# Side-chain chemistry of a minibinder for an EthD family reductase

This site on an EthD family reductase from Gammaproteobacteria posed a mixed chemical problem. A binder had to cover nonpolar side chains on a helical surface, satisfy the backbone of a neighboring strand, and accommodate charges of both signs around them.

Target sequence: MKKLLVLYPRPVDEDGFLTYYREVHLPKALELPGLLSASYSVTNDEGAPFFVYFEAAFRNGPALERAMSSDVGIFLAGDIGNFSPKGAVTVVSDTDILKPLVVTPERLSAGDDNEL

Starting minibinder, 67 residues: DEEKRYFRMLFRLFQRLNERARRRGSKKRYVLNYQGREDGKPVFALKSNETGFLTREEIYRLAREFQ

Predicted structure:
């Protein structure tokens, strides 16, 4: 499995970054062909080397290349300047899963009904 | 259009260089950085952990090796 990692330095305008990122950039990122999973992390620690850590998983290197060469991938790459004027660092990593993610929805843990 | 072709080539090269380094047992690795905009167009650069940023001439030379 291959992961695309995109690491964003802390911007001057954190709220402006996150508003555009969440409302415009990330919805488009979900359209990447061959995307298996994606997540991002926002750091609260000003000493952290990056503000946002994005990751996207693909089956292999050719799948990741097809995604980033697609019209969606090209749009996303060019879109970075609209929210991250300090730039971004992109890394591709070989990834082994040690423990699969299992997430319990917090909303469901509070309800009497099975659908909230 | 020329910027889109350059990015596609650059991203492919970035992957190929890291794949080659791994196959050869080298610890050399490359990262792709968005550097900002020039004349309204996005600028990307390749950085090596051993030598720093590659020049555009070096990028084209390396791309020819993988044709």
């Amino acid at each position: 499995m291959k992961k695309l990692l995109v690491l964003y330095p802390r911007p001057v305008d954190e709220d402006g970054f996150l508003t555009y990122y969440r409302e415009v950039h990330l919805p488009k990122a979900l359209e990447l062909p061959g995307l298996l999973s994606a997540s991002y992390s926002v750091t609260n620690d000003e000493g952290a080397p990056f503000f946002v850590y994005f990751e996207a998983a693909f089956r292999n290197g050719p799948a990741l290349e097809r995604a980033m060469s697609s019209d969606v991938g090209i749009f996303l790459a060019g879109d970075i300047g609209n929210f991250s004027p300090k730039g971004a660092v992109t890394v591709v990593s070989d990834t082994d899963i040690l423990k699969p993610l299992v997430v319990t929805p917090e909303r469901l843990s509070a309800g009497d009904d099975n659908e909230l | 259009d020329e910027e889109k072709r350059y990015f596609r080539m650059l991203f492919r090269l970035f992957q190929r260089l890291n794949e080659r380094a791994r196959r050869r047992g080298s610890k050399k690795r490359y990262v792709l950085n968005y550097q900002g905009r020039e004349d309204g167009k996005p600028v990307f650069a390749l950085k090596s952990n051993e030598t720093g940023f590659l020049t555009r001439e070096e990028i084209y030379r390396l791309a020819r090796e993988f044709q």

The binder met the target with its first helix and two strands, the first of which formed backbone hydrogen bonds with target Ala88 and Thr90. Each candidate carried one mutation of the binder and was compared with the running best. All structures and outcomes were computed predictions, untested by experiment.

## 1. Phe14Leu

Phe14Leu, in the binder's first helix, was predicted to be neutral. Phenylalanine had rested against target Thr90, Val91 and Val92, whereas leucine only grazed that strand. Binder Phe11 gained contact with target Val92, perhaps compensating. The starting design was kept.

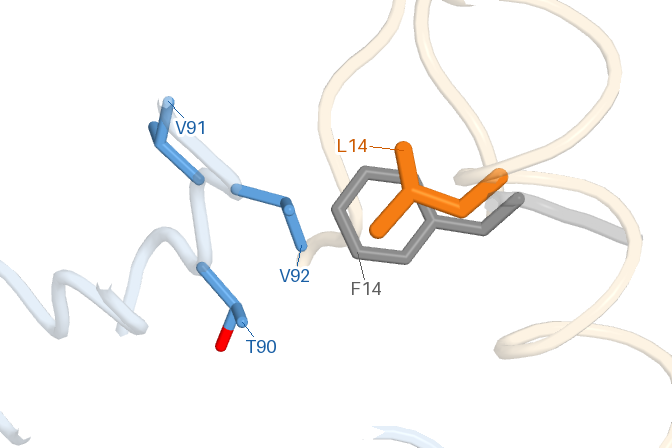
Phe14Leu, with the old side chain in gray, the new one in orange, and target Thr90, Val91 and Val92 in blue. Each close-up shows one of several predicted models, with close polar atoms joined by dashes; the text goes by what most predictions agree on, which may be fewer bonds.

## 2. Pro42Asn

Pro42Asn, in the second strand, was predicted to stabilize the complex and became the running best. Both residues lay against target Gly78, so the contacts did not explain the gain. Asparagine may have suited the strand better than the conformationally restricted proline.

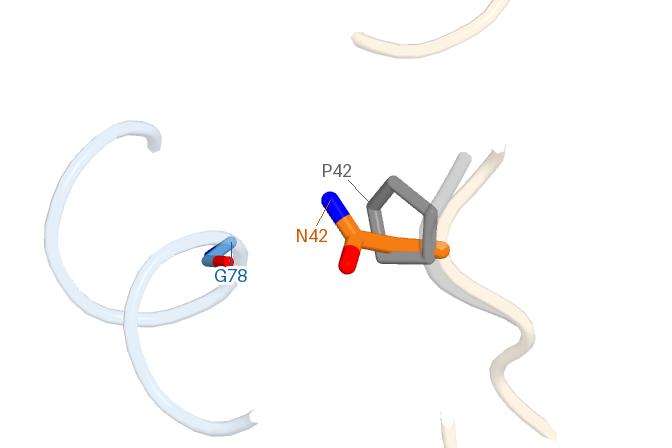
Pro42Asn beside target Gly78.

## 3. Arg8Leu

In the helix, Arg8Leu was predicted to be deleterious and was dropped. Leucine still touched target Ser69 and Ile74, but lacked arginine's hydrogen bond to the Ser69 backbone and its salt bridge with target Asp71. Binder Val31 also lost contact with target Val89. Nonpolar contact alone seemed a poor substitute for the polar interactions.

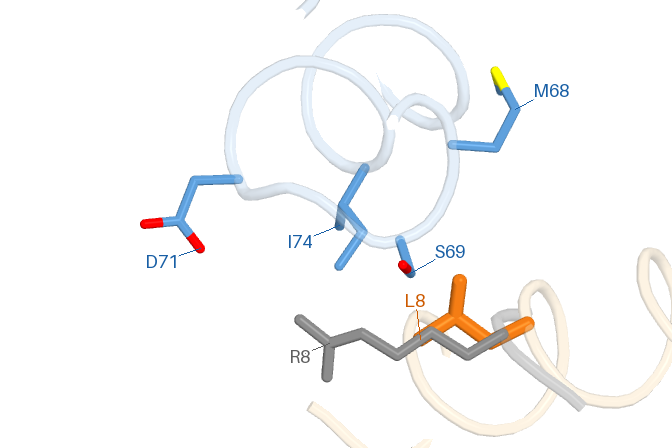
Arg8Leu with target Met68, Ser69, Asp71 and Ile74.

## 4. Arg16Lys

The prediction for Arg16Lys was neutral, and arginine stayed. Lysine kept the positive charge at this helix position but did not maintain the salt bridge with target Glu65, suggesting that this pairing contributed little.

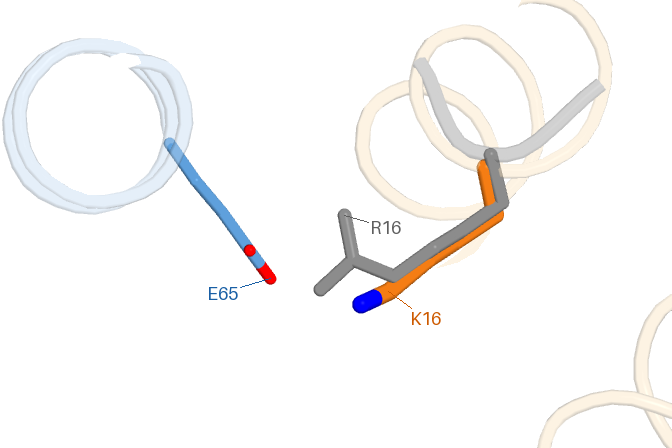
Arg16Lys near target Glu65.

## 5. Phe11Glu

Phe11Glu was predicted to destabilize the complex severely and was rejected. The ring had reached from the helix to target Leu4, Leu64 and Met68, and with glutamate the binder could not be placed reliably. The likely cost was stripping water from a carboxylate in nonpolar surroundings.

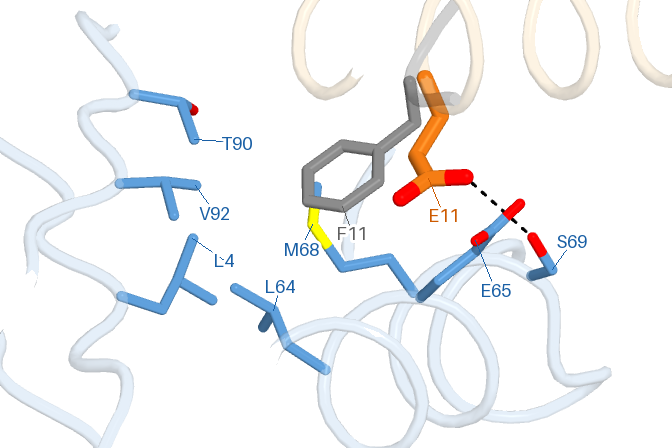
Phe11Glu among target Leu4, Leu64, Glu65, Met68, Ser69, Thr90 and Val92.

## 6. Arg8Asn

Arg8Asn was predicted to destabilize the complex, leaving the running best unchanged. Like leucine, asparagine touched target Ser69 and Ile74 without making the backbone hydrogen bond or the salt bridge. Polarity apparently could not replace arginine's reach and charge.

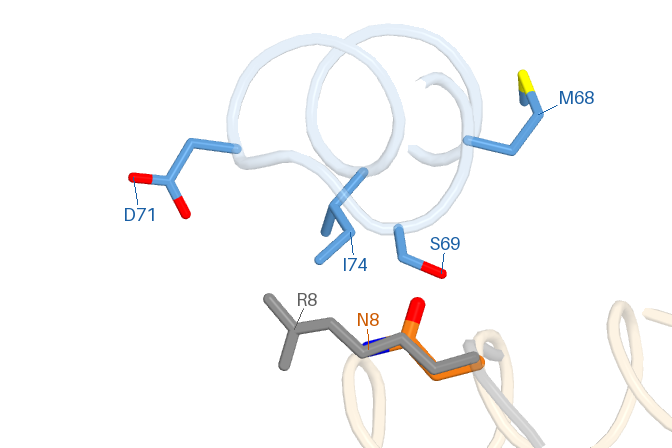
Arg8Asn with target Met68, Ser69, Asp71 and Ile74.

## 7. Glu19Asn

Farther along the helix, Glu19Asn was predicted to make little difference and was not adopted. Both side chains only brushed target Lys2, so removing the negative charge broke no established salt bridge.

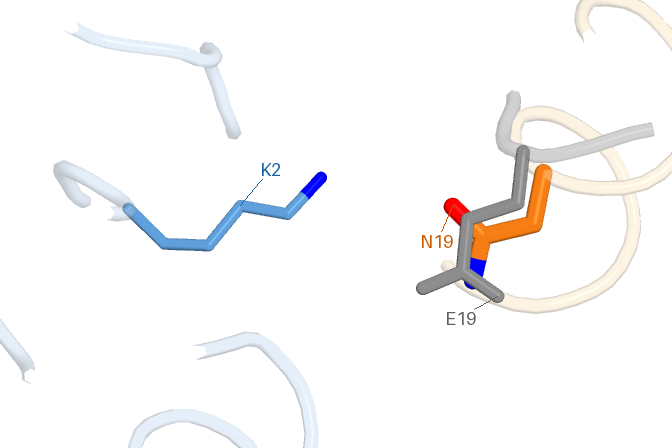
Glu19Asn near target Lys2.

## 8. Arg12Tyr

A deleterious effect was predicted for Arg12Tyr, which was set aside. Arginine had extended from the helix to form a salt bridge with target Glu65, a residue tyrosine scarcely reached. Binder Phe7 also lost contact with target Met68, and binder Gln15 lost its hydrogen bond to target Gly61. The bulky ring may have disturbed the seating of the helix, a cost separate from the missing charge.

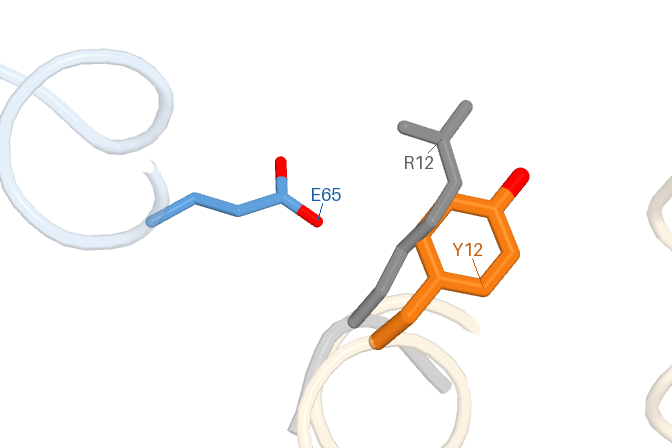
Arg12Tyr beside target Glu65.

## 9. Phe7Gln

Phe7Gln was predicted to be strongly deleterious and was discarded. This helix phenylalanine had covered target Met68, Ile74 and Ala77, and the candidate had no dependable binding arrangement. A polar amide was probably a poor cover for that hydrophobic patch.

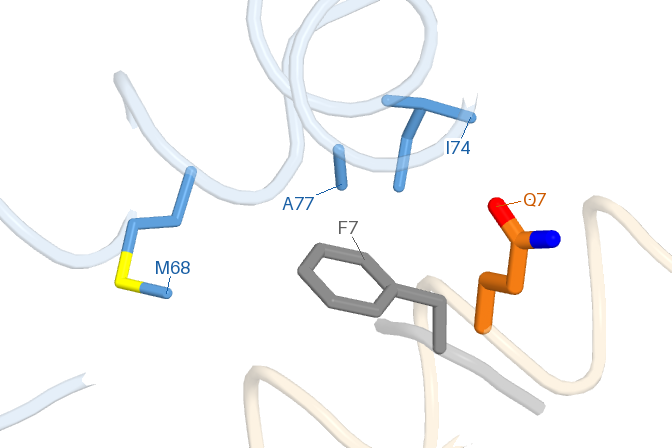
Phe7Gln with target Met68, Ile74 and Ala77.

## 10. Phe44Asp

In the second strand, Phe44Asp was predicted to destabilize the complex greatly, so phenylalanine remained. Its ring had lain over target Ala77, and with aspartate the binder's position became uncertain. Alanine's methyl group offers nothing to a charge, and the ring may also have supported the binder's own fold.

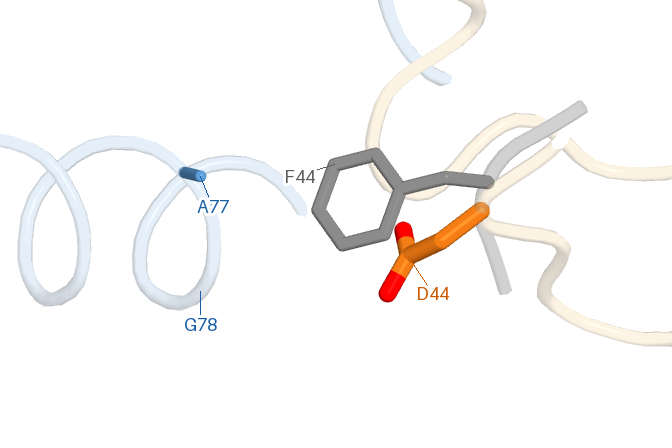
Phe44Asp beside target Ala77 and Gly78.

## 11. Arg12Gly

Arg12Gly was predicted to be neutral and was not carried forward. Removing the side chain eliminated the salt bridge with target Glu65, and binder Gln15 again lost its hydrogen bond. Both interactions therefore looked dispensable, which pointed to bulk or shape as tyrosine's problem.

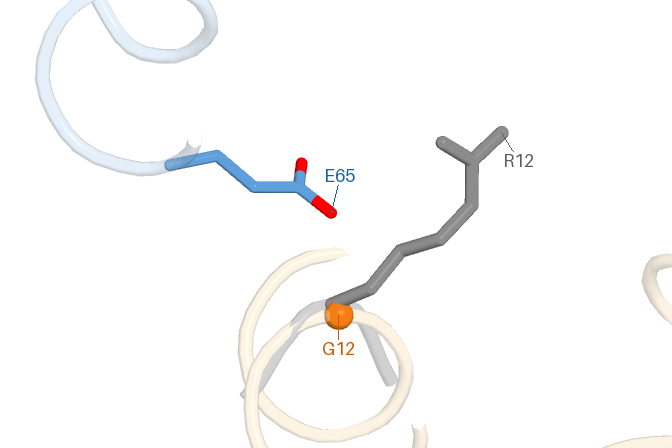
Arg12Gly beside target Glu65.

## 12. Phe14Leu

Made in the design carrying Asn42, Phe14Leu was predicted to be beneficial and joined the running best. Leucine again traded close contact with the target strand for a light touch on Thr90 and Val92. Binder Phe11 gained contacts with target Glu65 and Val92, and binder Gln15 with target Gly61. The smaller residue may have let the helix settle differently, although its earlier neutral result suggested a dependence on the surrounding sequence.

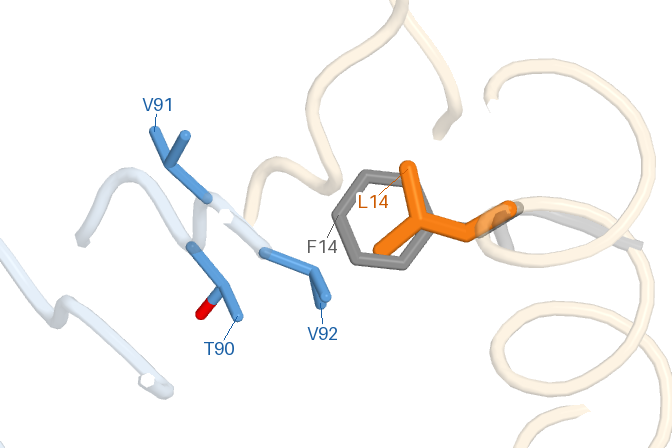
Phe14Leu with target Thr90, Val91 and Val92.

## 13. Tyr34Ala

Tyr34Ala, in the first strand, was predicted to be highly deleterious and was rejected. Alanine preserved the backbone pairing with target Ala88 and contact with target Ile80. It lost tyrosine's contacts with target Gly81 and Gly87, including a hydrogen bond to the Gly81 backbone, and some helix contacts disappeared too. Glycines leave the backbone accessible, which probably suited a flat ring tipped with a hydroxyl.

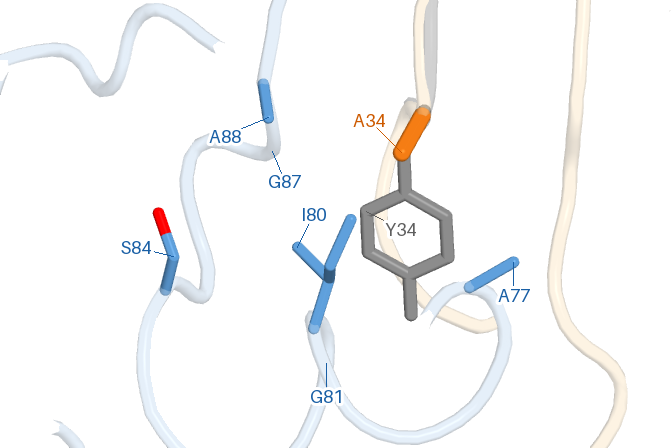
Tyr34Ala among target Ala77, Ile80, Gly81, Ser84, Gly87 and Ala88.

## 14. Asn42Gln

Marked destabilization was predicted for Asn42Gln, and asparagine was retained. It had sat against target Gly78, whereas glutamine left the binding geometry unresolved. Since both carry an amide, the extra methylene may have been too much so near the target backbone.

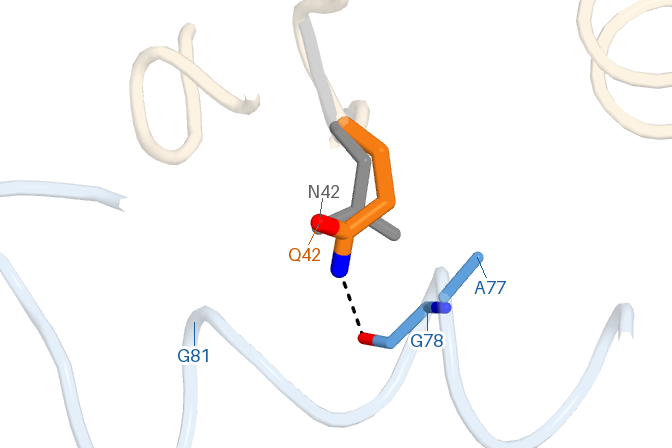
Asn42Gln with target Ala77, Gly78 and Gly81.

## 15. Phe11Ala

Phe11Ala was predicted to stabilize the complex and was carried forward. The ring had touched target Leu4, Leu64, Glu65, Met68 and Val92, of which alanine kept only Met68. Elsewhere, binder Leu14 reached target Met68, binder Gln15 met target Glu65, and binder Glu19 formed a salt bridge with target Lys2. The side chains of binder Gln15 and Tyr34 lost their hydrogen bonds, and binder Asn42 lost its packing against target Gly78. A small nonpolar residue may have allowed a better overall fit of the helix despite these losses.

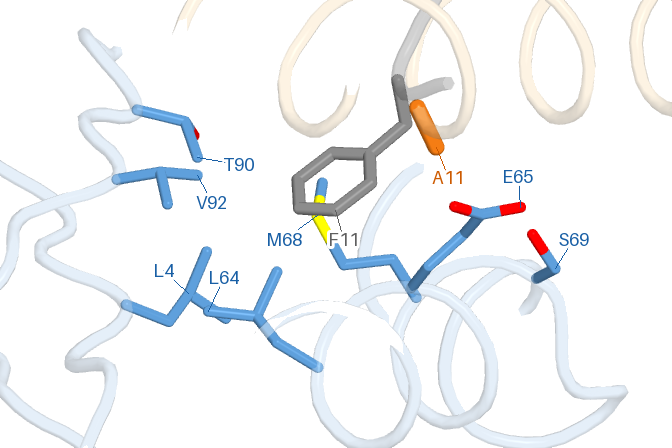
Phe11Ala among target Leu4, Leu64, Glu65, Met68, Ser69, Thr90 and Val92.

## 16. Gln15Phe

One helical turn away, Gln15Phe was predicted to destabilize the complex sharply and was dropped. Glutamine had touched target Gly61 and Glu65, while phenylalanine kept only Gly61. That modest loss hardly explained so large an effect, though a rigid ring may have fitted this partly polar surface badly.

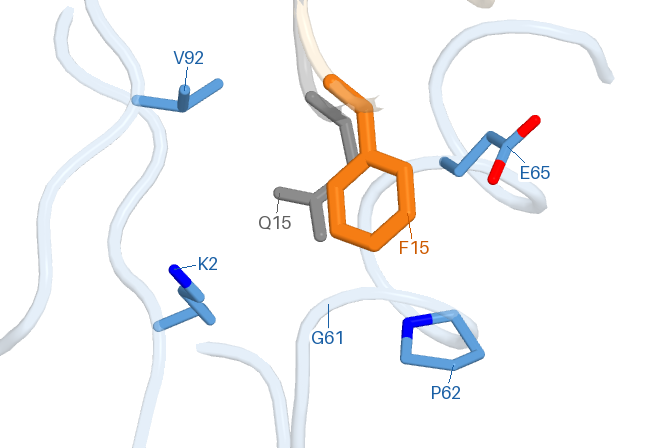
Gln15Phe with target Lys2, Gly61, Pro62, Glu65 and Val92.

## 17. Arg12Lys

Arg12Lys was predicted to leave stability essentially unchanged, and the running best stood. Lysine stayed against target Glu65 without forming arginine's salt bridge, further evidence that this pairing was optional.

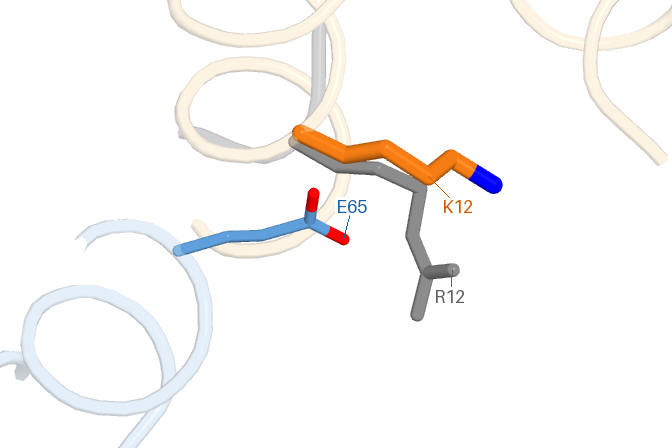
Arg12Lys beside target Glu65.

## 18. Lys4Trp

Near the start of the helix, Lys4Trp was predicted to be severely deleterious and was not kept. Lysine had leaned on target Ile74, and with tryptophan no trustworthy docking emerged. A slender, flexible chain may have fitted where a broad indole could not, even beside a hydrophobic partner.

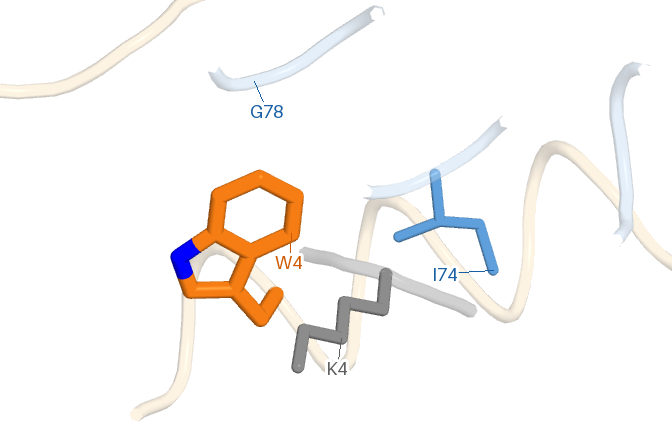
Lys4Trp near target Ile74 and Gly78.

## 19. Asn33Val

Asn33Val, in the first strand, was predicted to be beneficial and became the running best. Asparagine had grazed target Ala88 and Val89, and valine grazed only Ala88, but neighboring binder Tyr34 gained packing against that alanine. Valine favors strand conformations, so it may have helped by steadying the segment that paired with the target.

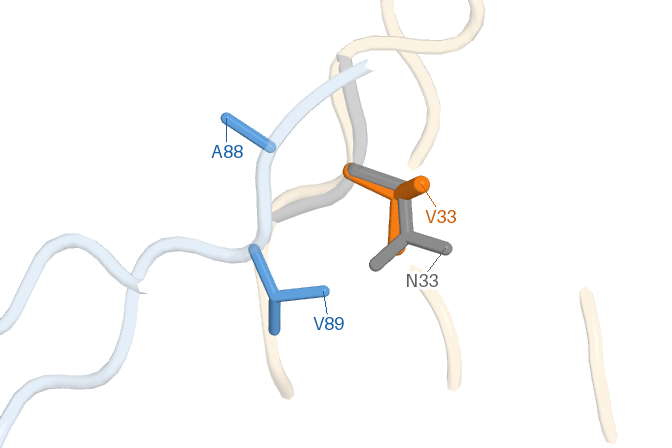
Asn33Val beside target Ala88 and Val89.

## The resulting design

The overall best carried Phe11Ala + Phe14Leu + Asn33Val + Pro42Asn. It was predicted to form a far more favorable complex than the starting design, with a confidently modelled interface.

Final sequence: DEEKRYFRMLARLLQRLNERARRRGSKKRYVLVYQGREDGKNVFALKSNETGFLTREEIYRLAREFQ

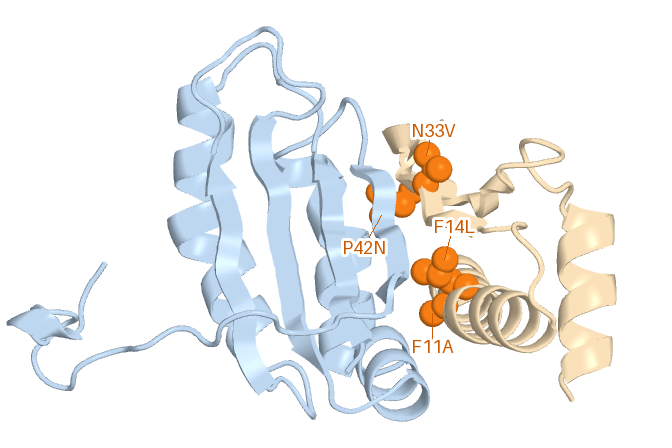
The whole final complex, with the target in pale blue, the binder in pale orange, and side chains that differ from the start as orange spheres.

## What this target wants from a binder

The predictions favored aromatic anchors at binder positions 7, 34 and 44. Phe7 covered target Met68, Ile74 and Ala77, Phe44 also met Ala77, and Tyr34 lay across target Ile80, Gly81, Gly87 and Ala88. Binder Leu32 and Tyr34 supplied the backbone pairing, with a strand-forming valine preferred between them. Position 42 favored asparagine, which in the final model hydrogen-bonded to the backbone of target Gly78.

In the middle of the binder helix, smaller nonpolar residues were preferred, with Ala11 and Leu14 sharing target Met68. Arginine was favored at position 8, where its hydrogen bond to target Ser69 persisted in the final model although its salt bridge did not. Individual salt bridges from positions 12 and 16 to target Glu65 appeared dispensable.

The predictions argued against acidic residues at binder positions 11 and 44, removal of the rings at 7 and 34, a longer amide at 42, and large aromatics at 4, 12 and 15.